The starting design is a 91-residue minibinder that lays its first and third helices against a mostly helical face of its target, archaeal ribonuclease P protein component 4.

Target sequence: MPNYKKIAKRIAKSRIHYLFERATKTFPENRELANKYVDLARLYAQRVRIKIPKEWKRRICHKCKKFLYPSVNCRIRMQSRKGKGSHVSITCLDCGNVNRYYIKI

Starting binder sequence: SRERMERFLELFHQDLKAEVAEVESQETKGKVAKLLTRRDELMKRYNAVKAAGGKGAGRRMDSLILQLLLIFAEGFPLTDKALAEQAAANQ

Backbone model:
């Protein structure tokens, strides 16, 4: 069994984690560079066919693909809905898209 | 397939080159330069085995793919650490 597919995925997962951490630290000083790191992380995930962890996926606008940095370029609201539990809405202030996520409370 | 792995290896190669270009540490640049030289040698061997074909070529190609992946597994932690140290020093 060729072991190298597992090794390639492990390297890519490590790069994805690093790139999101780097994007978070870079964003206050250079938004364009932070978005470049996120673009590369997305490229890795696409090419190795792995999912970006939920924690980081919520930090990417579904429409414009820019990195979402709370209180700077996005607005986060928590709302209760009748019969469906709570949801979180993350509005991208750069493109206006509302990114919705449902959670049970 | 080996074709998909060849594309991954090229992505890793371009990414590592871009990373090391941002590194200020000459020690780290030197270590990564040696890794990239070895990567070039391994790719030359890989392409030669692929072109020659024959019995056992697939096994030799798989072994070379593993050696190439180990190059990148060593290189990325070096550039990651150096760039993190640069960012901390610039604060």
């Amino acid at each position: 069994m060729p072991n190298y597919k597992k090794i390639a995925k492990r390297i890519a997962k490590s790069r994805i984690h690093y790139l999101f951490e780097r994007a978070t630290k870079t964003f206050p000083e250079n938004r364009e560079l932070a978005n470049k790191y996120v673009d590369l992380a997305r490229l890795y995930a696409q090419r190795v066919r792995i999912k970006i962890p939920k924690e980081w996926k919520r930090r990417i606008c579904h429409k414009c693909k820019k990195f979402l940095y709370p209180s700077v370029n996005c607005r986060i609201r928590m709302q209760s809905r009748k019969g469906k539990g709570s949801h979180v809405s993350i509005t991208c202030l750069d493109c206006g898209n509302v990114n919705r996520y449902y959670i049970k409370i | 397939s080996r074709e998909r792995m060849e594309r991954f290896l090229e992505l890793f190669h371009q990414d590592l080159k871009a990373e090391v270009a941002e590194v200020e540490s000459q020690e780290t640049k030197g270590k990564v330069a040696k890794l990239l030289t070895r990567r070039d040698e391994l790719m030359k061997r890989y392409n030669a085995v692929k072109a020659a074909g024959g019995k056992g070529a697939g096994r030799r190609m798989d072994s070379l793919i593993l050696q190439l992946l180990l190059i990148f597994a060593e290189g990325f932690p070096l550039t990651d650490k150096a760039l993190a140290e640069q960012a901390a020093a610039n604060q």

The binder's F8, L11 and F12, on helix 1, cover the target's stretch from L43 to V48, while L69, A73 and F76, on helix 3, gather around the target's I11. At one end of the site, binder residues M5, D62 and I65 meet the target's Y4. At the other, the binder's acidic D15, E19 and D80 face the target's R15.

Every structure and every change in binding here is computed, and none is measured. Each variant makes one swap in the template, the best binder so far, and is compared with it.

## Methionine at position 62

Is this binder improved by D62->M? It appears not; predicted binding stays about the same. On helix 3, the aspartate rests against the target's Y4 and hydrogen-bonds to it. Methionine also lies against that ring, with a hydrogen bond involving the backbone, and the binder's L66 picks up the target's P2. The negative charge seems dispensable here, but with nothing gained the template keeps D62.

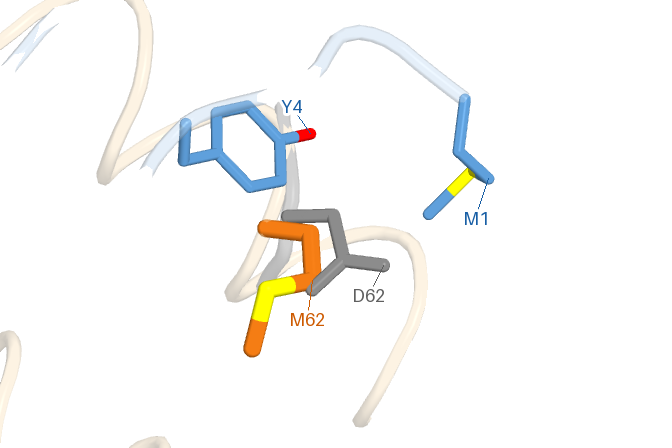
D62->M beside the target's M1 and Y4, with the old side chain in gray, the new one in orange and target residues in blue. In every panel, a dashed line is a polar contact in that particular model; some don't hold up in repeat predictions, and the text doesn't count them.

## Glutamate at position 80

Might the D80->E variant be expected to bind the target more poorly? No; it should bind far better. From helix 3, either acid forms a salt bridge with the target's R15 and leans on its Y18, so the contacts alone do not explain the gain. Glutamate is one methylene longer, which may let it reach the arginine with less strain. This variant becomes the template.

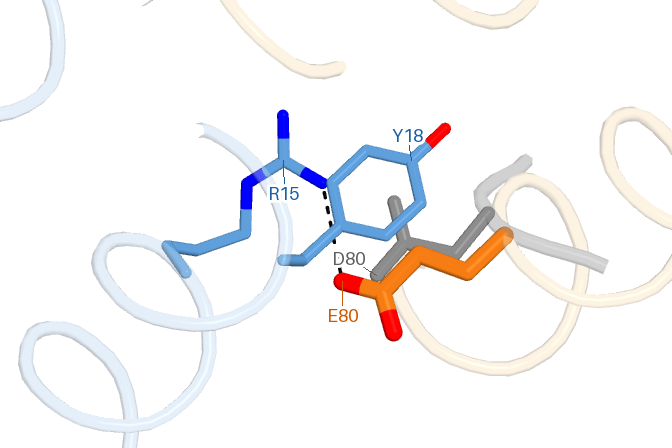
D80->E with the target's R15 and Y18.

## Valine at position 19

So if I introduce E19->V, does predicted binding go down? No, it holds steady. This helix 1 glutamate forms salt bridges with the target's R15 and R22 and touches its Y18, whereas valine only grazes R15. New hydrogen bonds elsewhere may offset the loss: a backbone one between binder R7 and target R47, and another between binder E22 and target Y37. E19 stays.

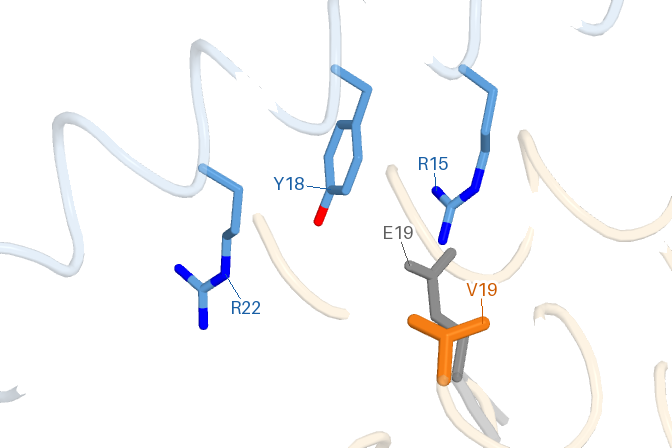
E19->V with the target's R15, Y18 and R22.

## Tyrosine at position 80

Would E80->Y be a step backward for this binder? Yes, modelled binding worsens sharply. Tyrosine lies against the target's R15 and Y18 and hydrogen-bonds to R15, and the binder's E19 gains a hydrogen bond to Y18. The salt bridge from position 80, however, is gone. A bulky neutral ring is apparently a poor substitute for a well-placed charge, and the template keeps E80.

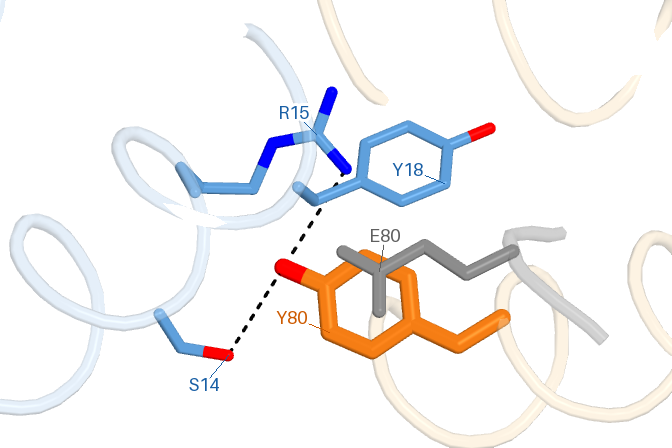
E80->Y alongside the target's S14, R15 and Y18.

## Isoleucine at position 11

Will the target be bound less tightly after L11->I? No, about equally tightly, according to the prediction. Both isomers reach from helix 1 to the target's L43, Y44 and R47, and in the variant the binder's D15 also touches the target's L40. This patch seems to accept either branching pattern in a nonpolar side chain of this size. L11 remains.

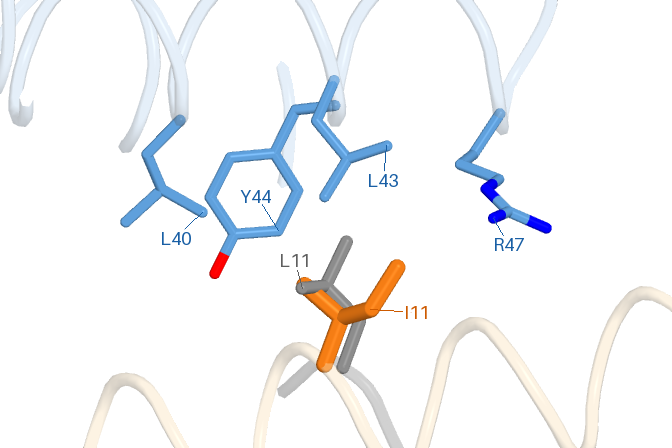
L11->I among the target's L40, L43, Y44 and R47.

## Tyrosine at position 15

Is binding to the target enhanced by the D15->Y variant? No, it is predicted to be greatly diminished. The helix 1 aspartate pairs with the target's R15 and sits against its Y44, hydrogen-bonded to it. The tyrosine variant cannot be placed reliably, so its contacts are unknown. A large ring may simply not fit here, though that is only an inference. The template retains D15.

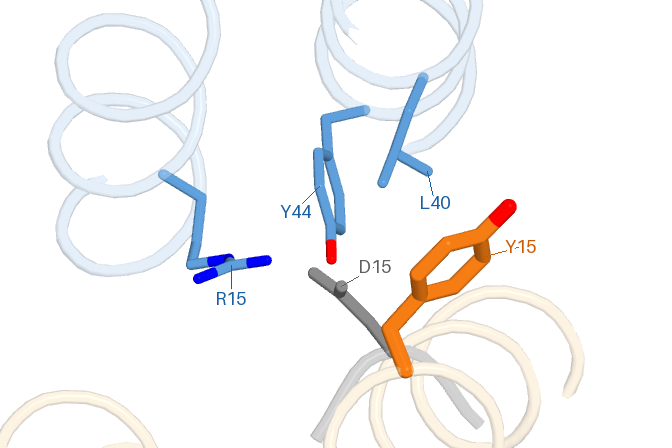
D15->Y with the target's R15, L40 and Y44.

## Arginine at position 62

Is the binder improved by D62->R? It appears not; computed binding hardly moves. Like methionine, arginine preserves the contact that aspartate makes with the target's Y4, with a hydrogen bond now made through the backbone. Even reversing the charge has little effect, which suggests that electrostatics matters little at this position. The template is unchanged.

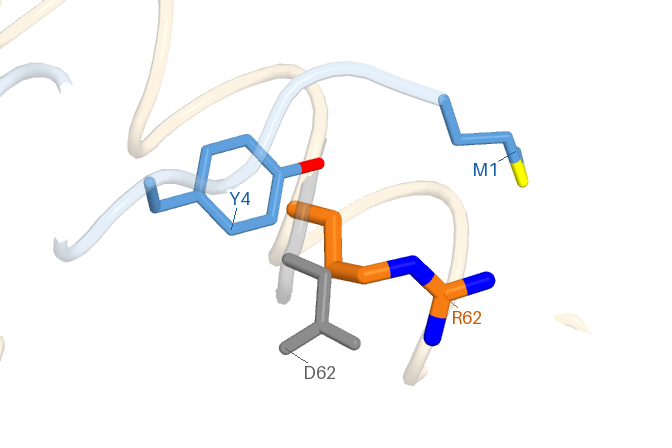
D62->R beside the target's M1 and Y4.

## Arginine at position 76

Might the F76->R variant be expected to bind more poorly? Yes, poorer binding is expected. The helix 3 phenylalanine covers the target's I11 and R15. Arginine still touches R15, but it loses I11 and brings one positive charge close to another. Those costs seem to outweigh the new contacts of binder R7 with target R47 and binder L11 with target L40. F76 stays.

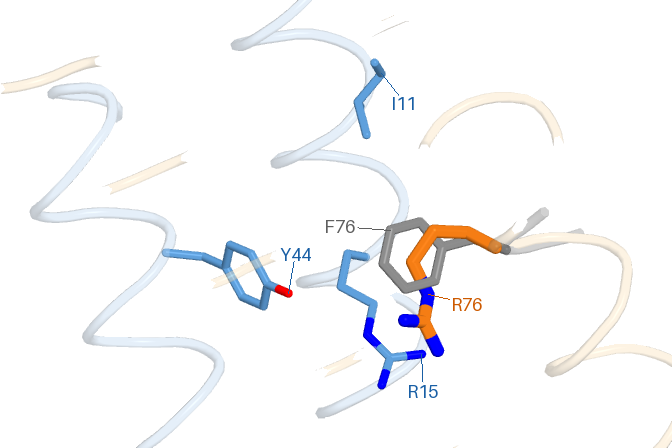
F76->R with the target's I11, R15 and Y44.

## Tyrosine at position 76

So if I introduce F76->Y, does binding go down? Yes, it drops in the prediction. Tyrosine stays against the target's R15 and adds a hydrogen bond to its Y44, but gives up phenylalanine's contact with target I11. Both swaps at this position add a polar group, and the cost of pulling such a group out of water may go unrepaid here. The template keeps phenylalanine.

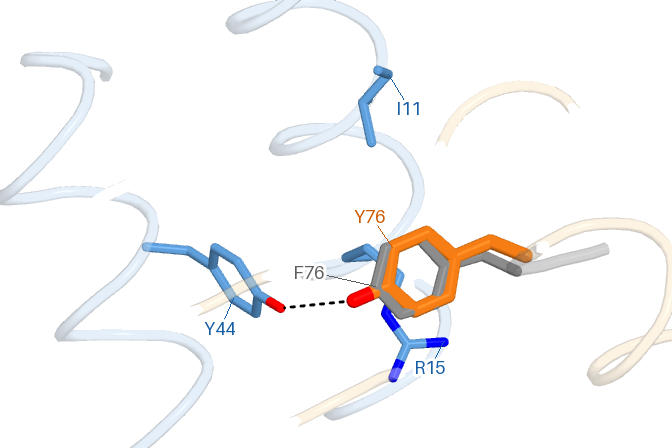
F76->Y with the target's I11, R15 and Y44.

## Tyrosine at position 19

Would E19->Y be a step backward? Yes, predicted binding worsens. Tyrosine lies along the target's R15 and Y18 and hydrogen-bonds to Y18, but the salt bridges to target R15 and R22 disappear, and binder L69 loses touch with target I11. Valine gives up the same bridges without penalty, so the likelier cause is the ring's bulk disturbing the fit. E19 is retained.

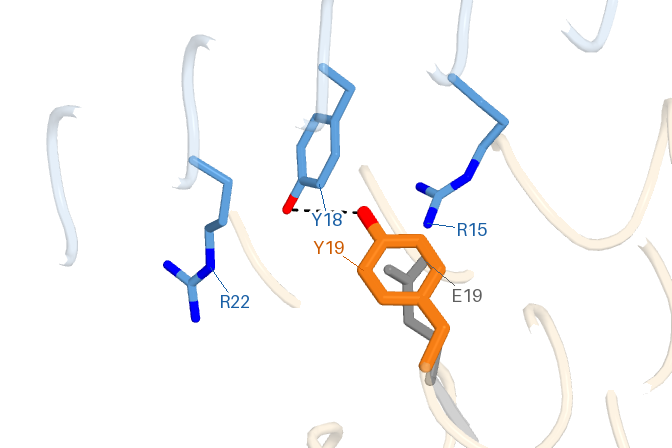
E19->Y near the target's R15, Y18 and R22.

## Valine at position 65

Will the target be held less tightly after I65->V? No, it is expected to be held about as tightly. Isoleucine on helix 3 leans on the target's Y4, and valine, one carbon smaller, does the same. That extra carbon apparently contributes little, and the template continues with I65.

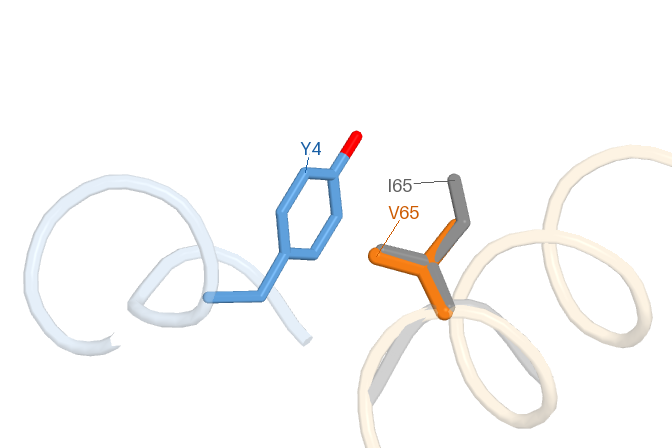
I65->V beside the target's Y4.

## Glutamine at position 22

Is binding enhanced by the E22->Q variant? No, it is modelled as essentially unaltered. In the template, this helix 1 glutamate forms a salt bridge with the target's R22. Glutamine loses it and only brushes the target's Y37, while binder E19 settles against target R15. Salt bridges near the rim of an interface often add little because water competes for both charges, which may be the case here. E22 stays.

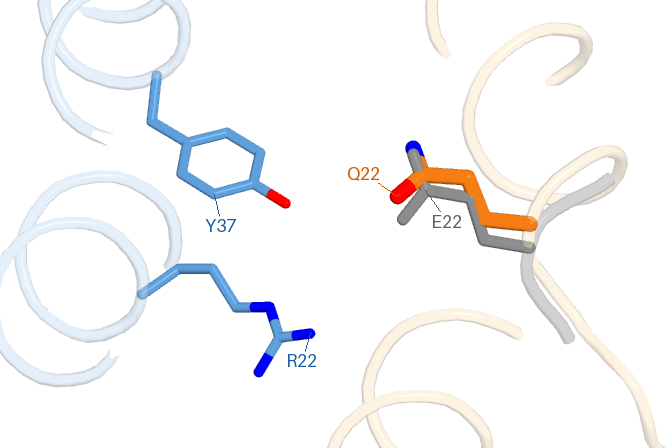
E22->Q with the target's R22 and Y37.

## Asparagine at position 15

Is this binder improved by D15->N? It appears not; the prediction is much the same. Asparagine loses the salt bridge to the target's R15, but keeps the hydrogen bond to its Y44 and touches its L40. Elsewhere, binder D62 loses its hydrogen bond to target Y4, and binder L69 parts from target I7. Set beside the tyrosine result, this suggests that small size and hydrogen bonding matter more here than charge. D15 remains.

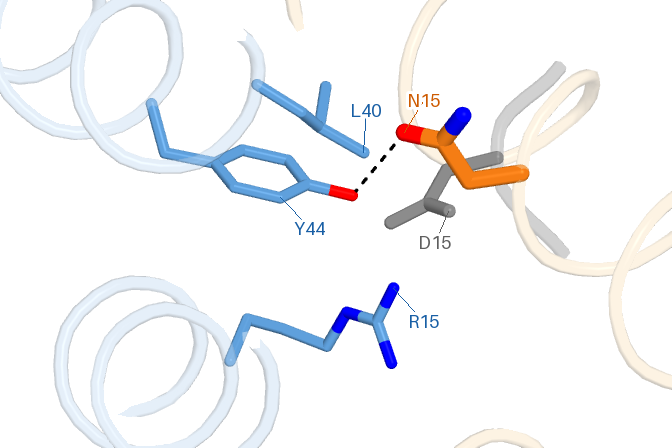
D15->N with the target's R15, L40 and Y44.

## Valine at position 62

Might the D62->V variant be expected to bind more poorly? No; binding should be similar. Valine drops aspartate's hydrogen bond to the target's Y4 but still touches the ring, and the binder's L66 joins it there. Contact with Y4 is common to every residue tried at this position, while the hydrogen bond looks optional. The template keeps D62.

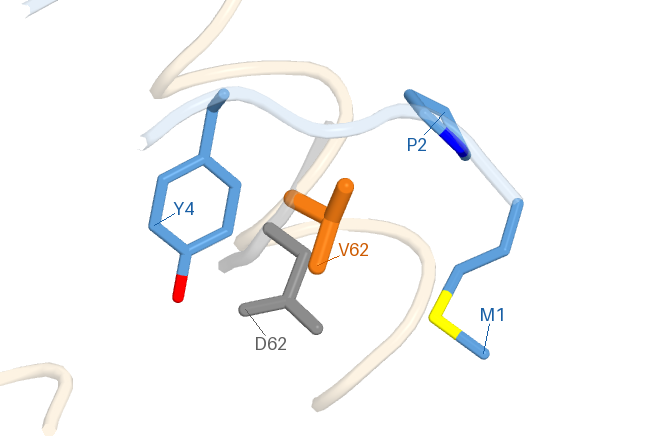
D62->V near the target's M1, P2 and Y4.

## Leucine at position 12

So if I introduce F12->L, does computed binding go down? No, it goes up. Phenylalanine on helix 1 touches the target's I11 and Y44. Leucine keeps only Y44, while the binder's L66 gains contact with the target's Y4. That same L66 contact brings no benefit with D62->V, so the contacts leave the gain unexplained; perhaps the smaller side chain lets the helices seat more comfortably. The template now carries L12 along with E80.

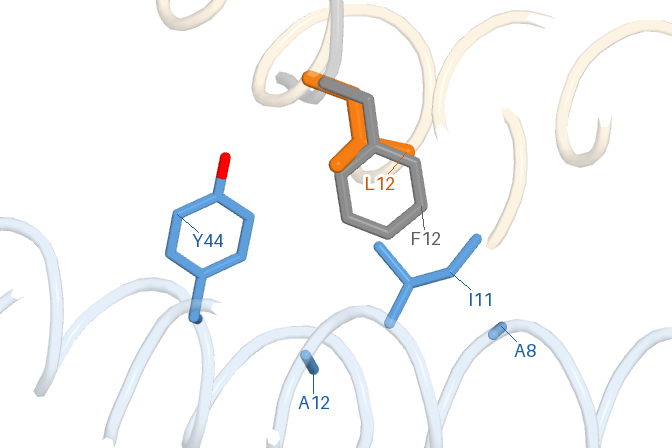
F12->L among the target's A8, I11, A12 and Y44.

## Tyrosine at position 65

Would I65->Y be a step backward for this binder? No, the prediction is more like standing still. Tyrosine meets the target's Y4 as isoleucine does. Binder L11 gains contact with target R47, while binder M5 loses target A8. With both a smaller and a larger side chain tolerated, this position seems to have room to spare. I65 stays.

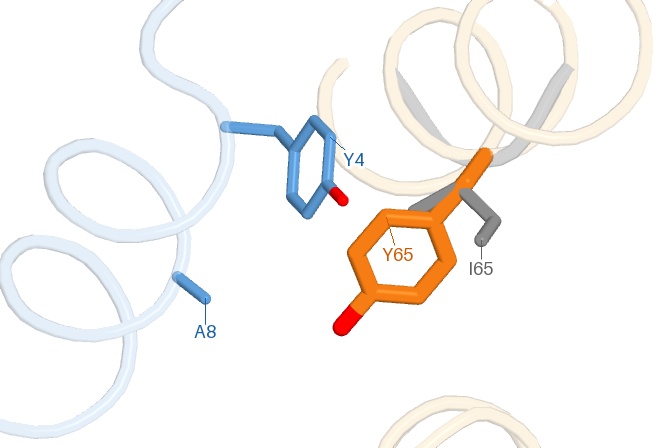
I65->Y with the target's Y4 and A8.

## Asparagine at position 19

Will the target be bound less tightly after E19->N? No, about equally tightly, as modelled. Asparagine scarcely reaches the target's R15, and the glutamate's salt bridges to target R15 and R22 vanish, as does the one from binder E22 to target R22. Together with the valine variant, this suggests that these charge pairs give little net benefit. The template retains E19.

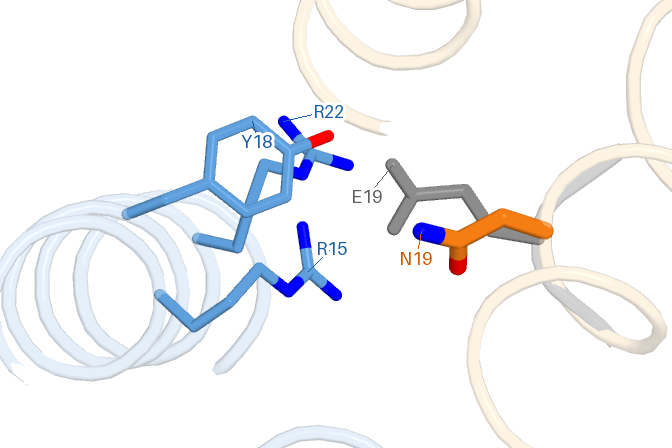
E19->N with the target's R15, Y18 and R22.

## Asparagine at position 4

Is binding to the target enhanced by the R4->N variant? No, predicted binding is essentially unaltered. The binder's arginine, on helix 1, lies against the target's like-charged R49, in a loop, and asparagine hardly touches it. Any relief from repulsion may be balanced by the lost contact, or water may already screen the charges. R4 stays.

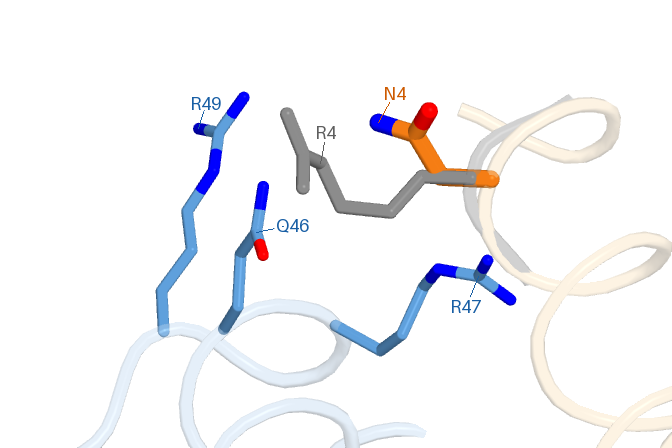
R4->N near the target's Q46, R47 and R49.

## What the target wants

The best design of the series carries D80->E and F12->L, and is predicted to bind far better than the start, with a confidently modelled interface.

Its sequence: SRERMERFLELLHQDLKAEVAEVESQETKGKVAKLLTRRDELMKRYNAVKAAGGKGAGRRMDSLILQLLLIFAEGFPLTEKALAEQAAANQ

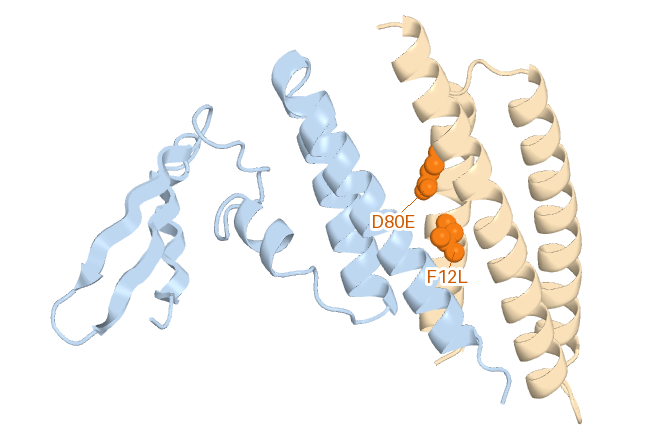
The whole final complex, with the target in pale blue, the binder in pale orange and the changed side chains, L12 and E80, as orange spheres.

The predictions favor a nonpolar center with a well-placed acid beside it. The strongest preference is for glutamate at binder position 80, facing the target's R15 and Y18, where it far outranks both aspartate and tyrosine. Around the target's Y44, they favor leucine over phenylalanine at binder position 12, a small hydrogen-bonding residue such as aspartate or asparagine at 15, and either leucine or isoleucine at 11. At 76, against the target's R15, phenylalanine is preferred to the more polar side chains tried. The binder's M5, F8, L66, L69 and A73 complete the modelled nonpolar surface, although no variant tests them.

Binder positions 62 and 65, beside the target's Y4, accept varied side chains, and the charges at 4, 19 and 22 can each be removed with little predicted effect. What the predictions disfavor is crowding the target's R15 with tyrosine at binder positions 15, 19 or 80, or putting a hydroxyl or a positive charge next to it at 76.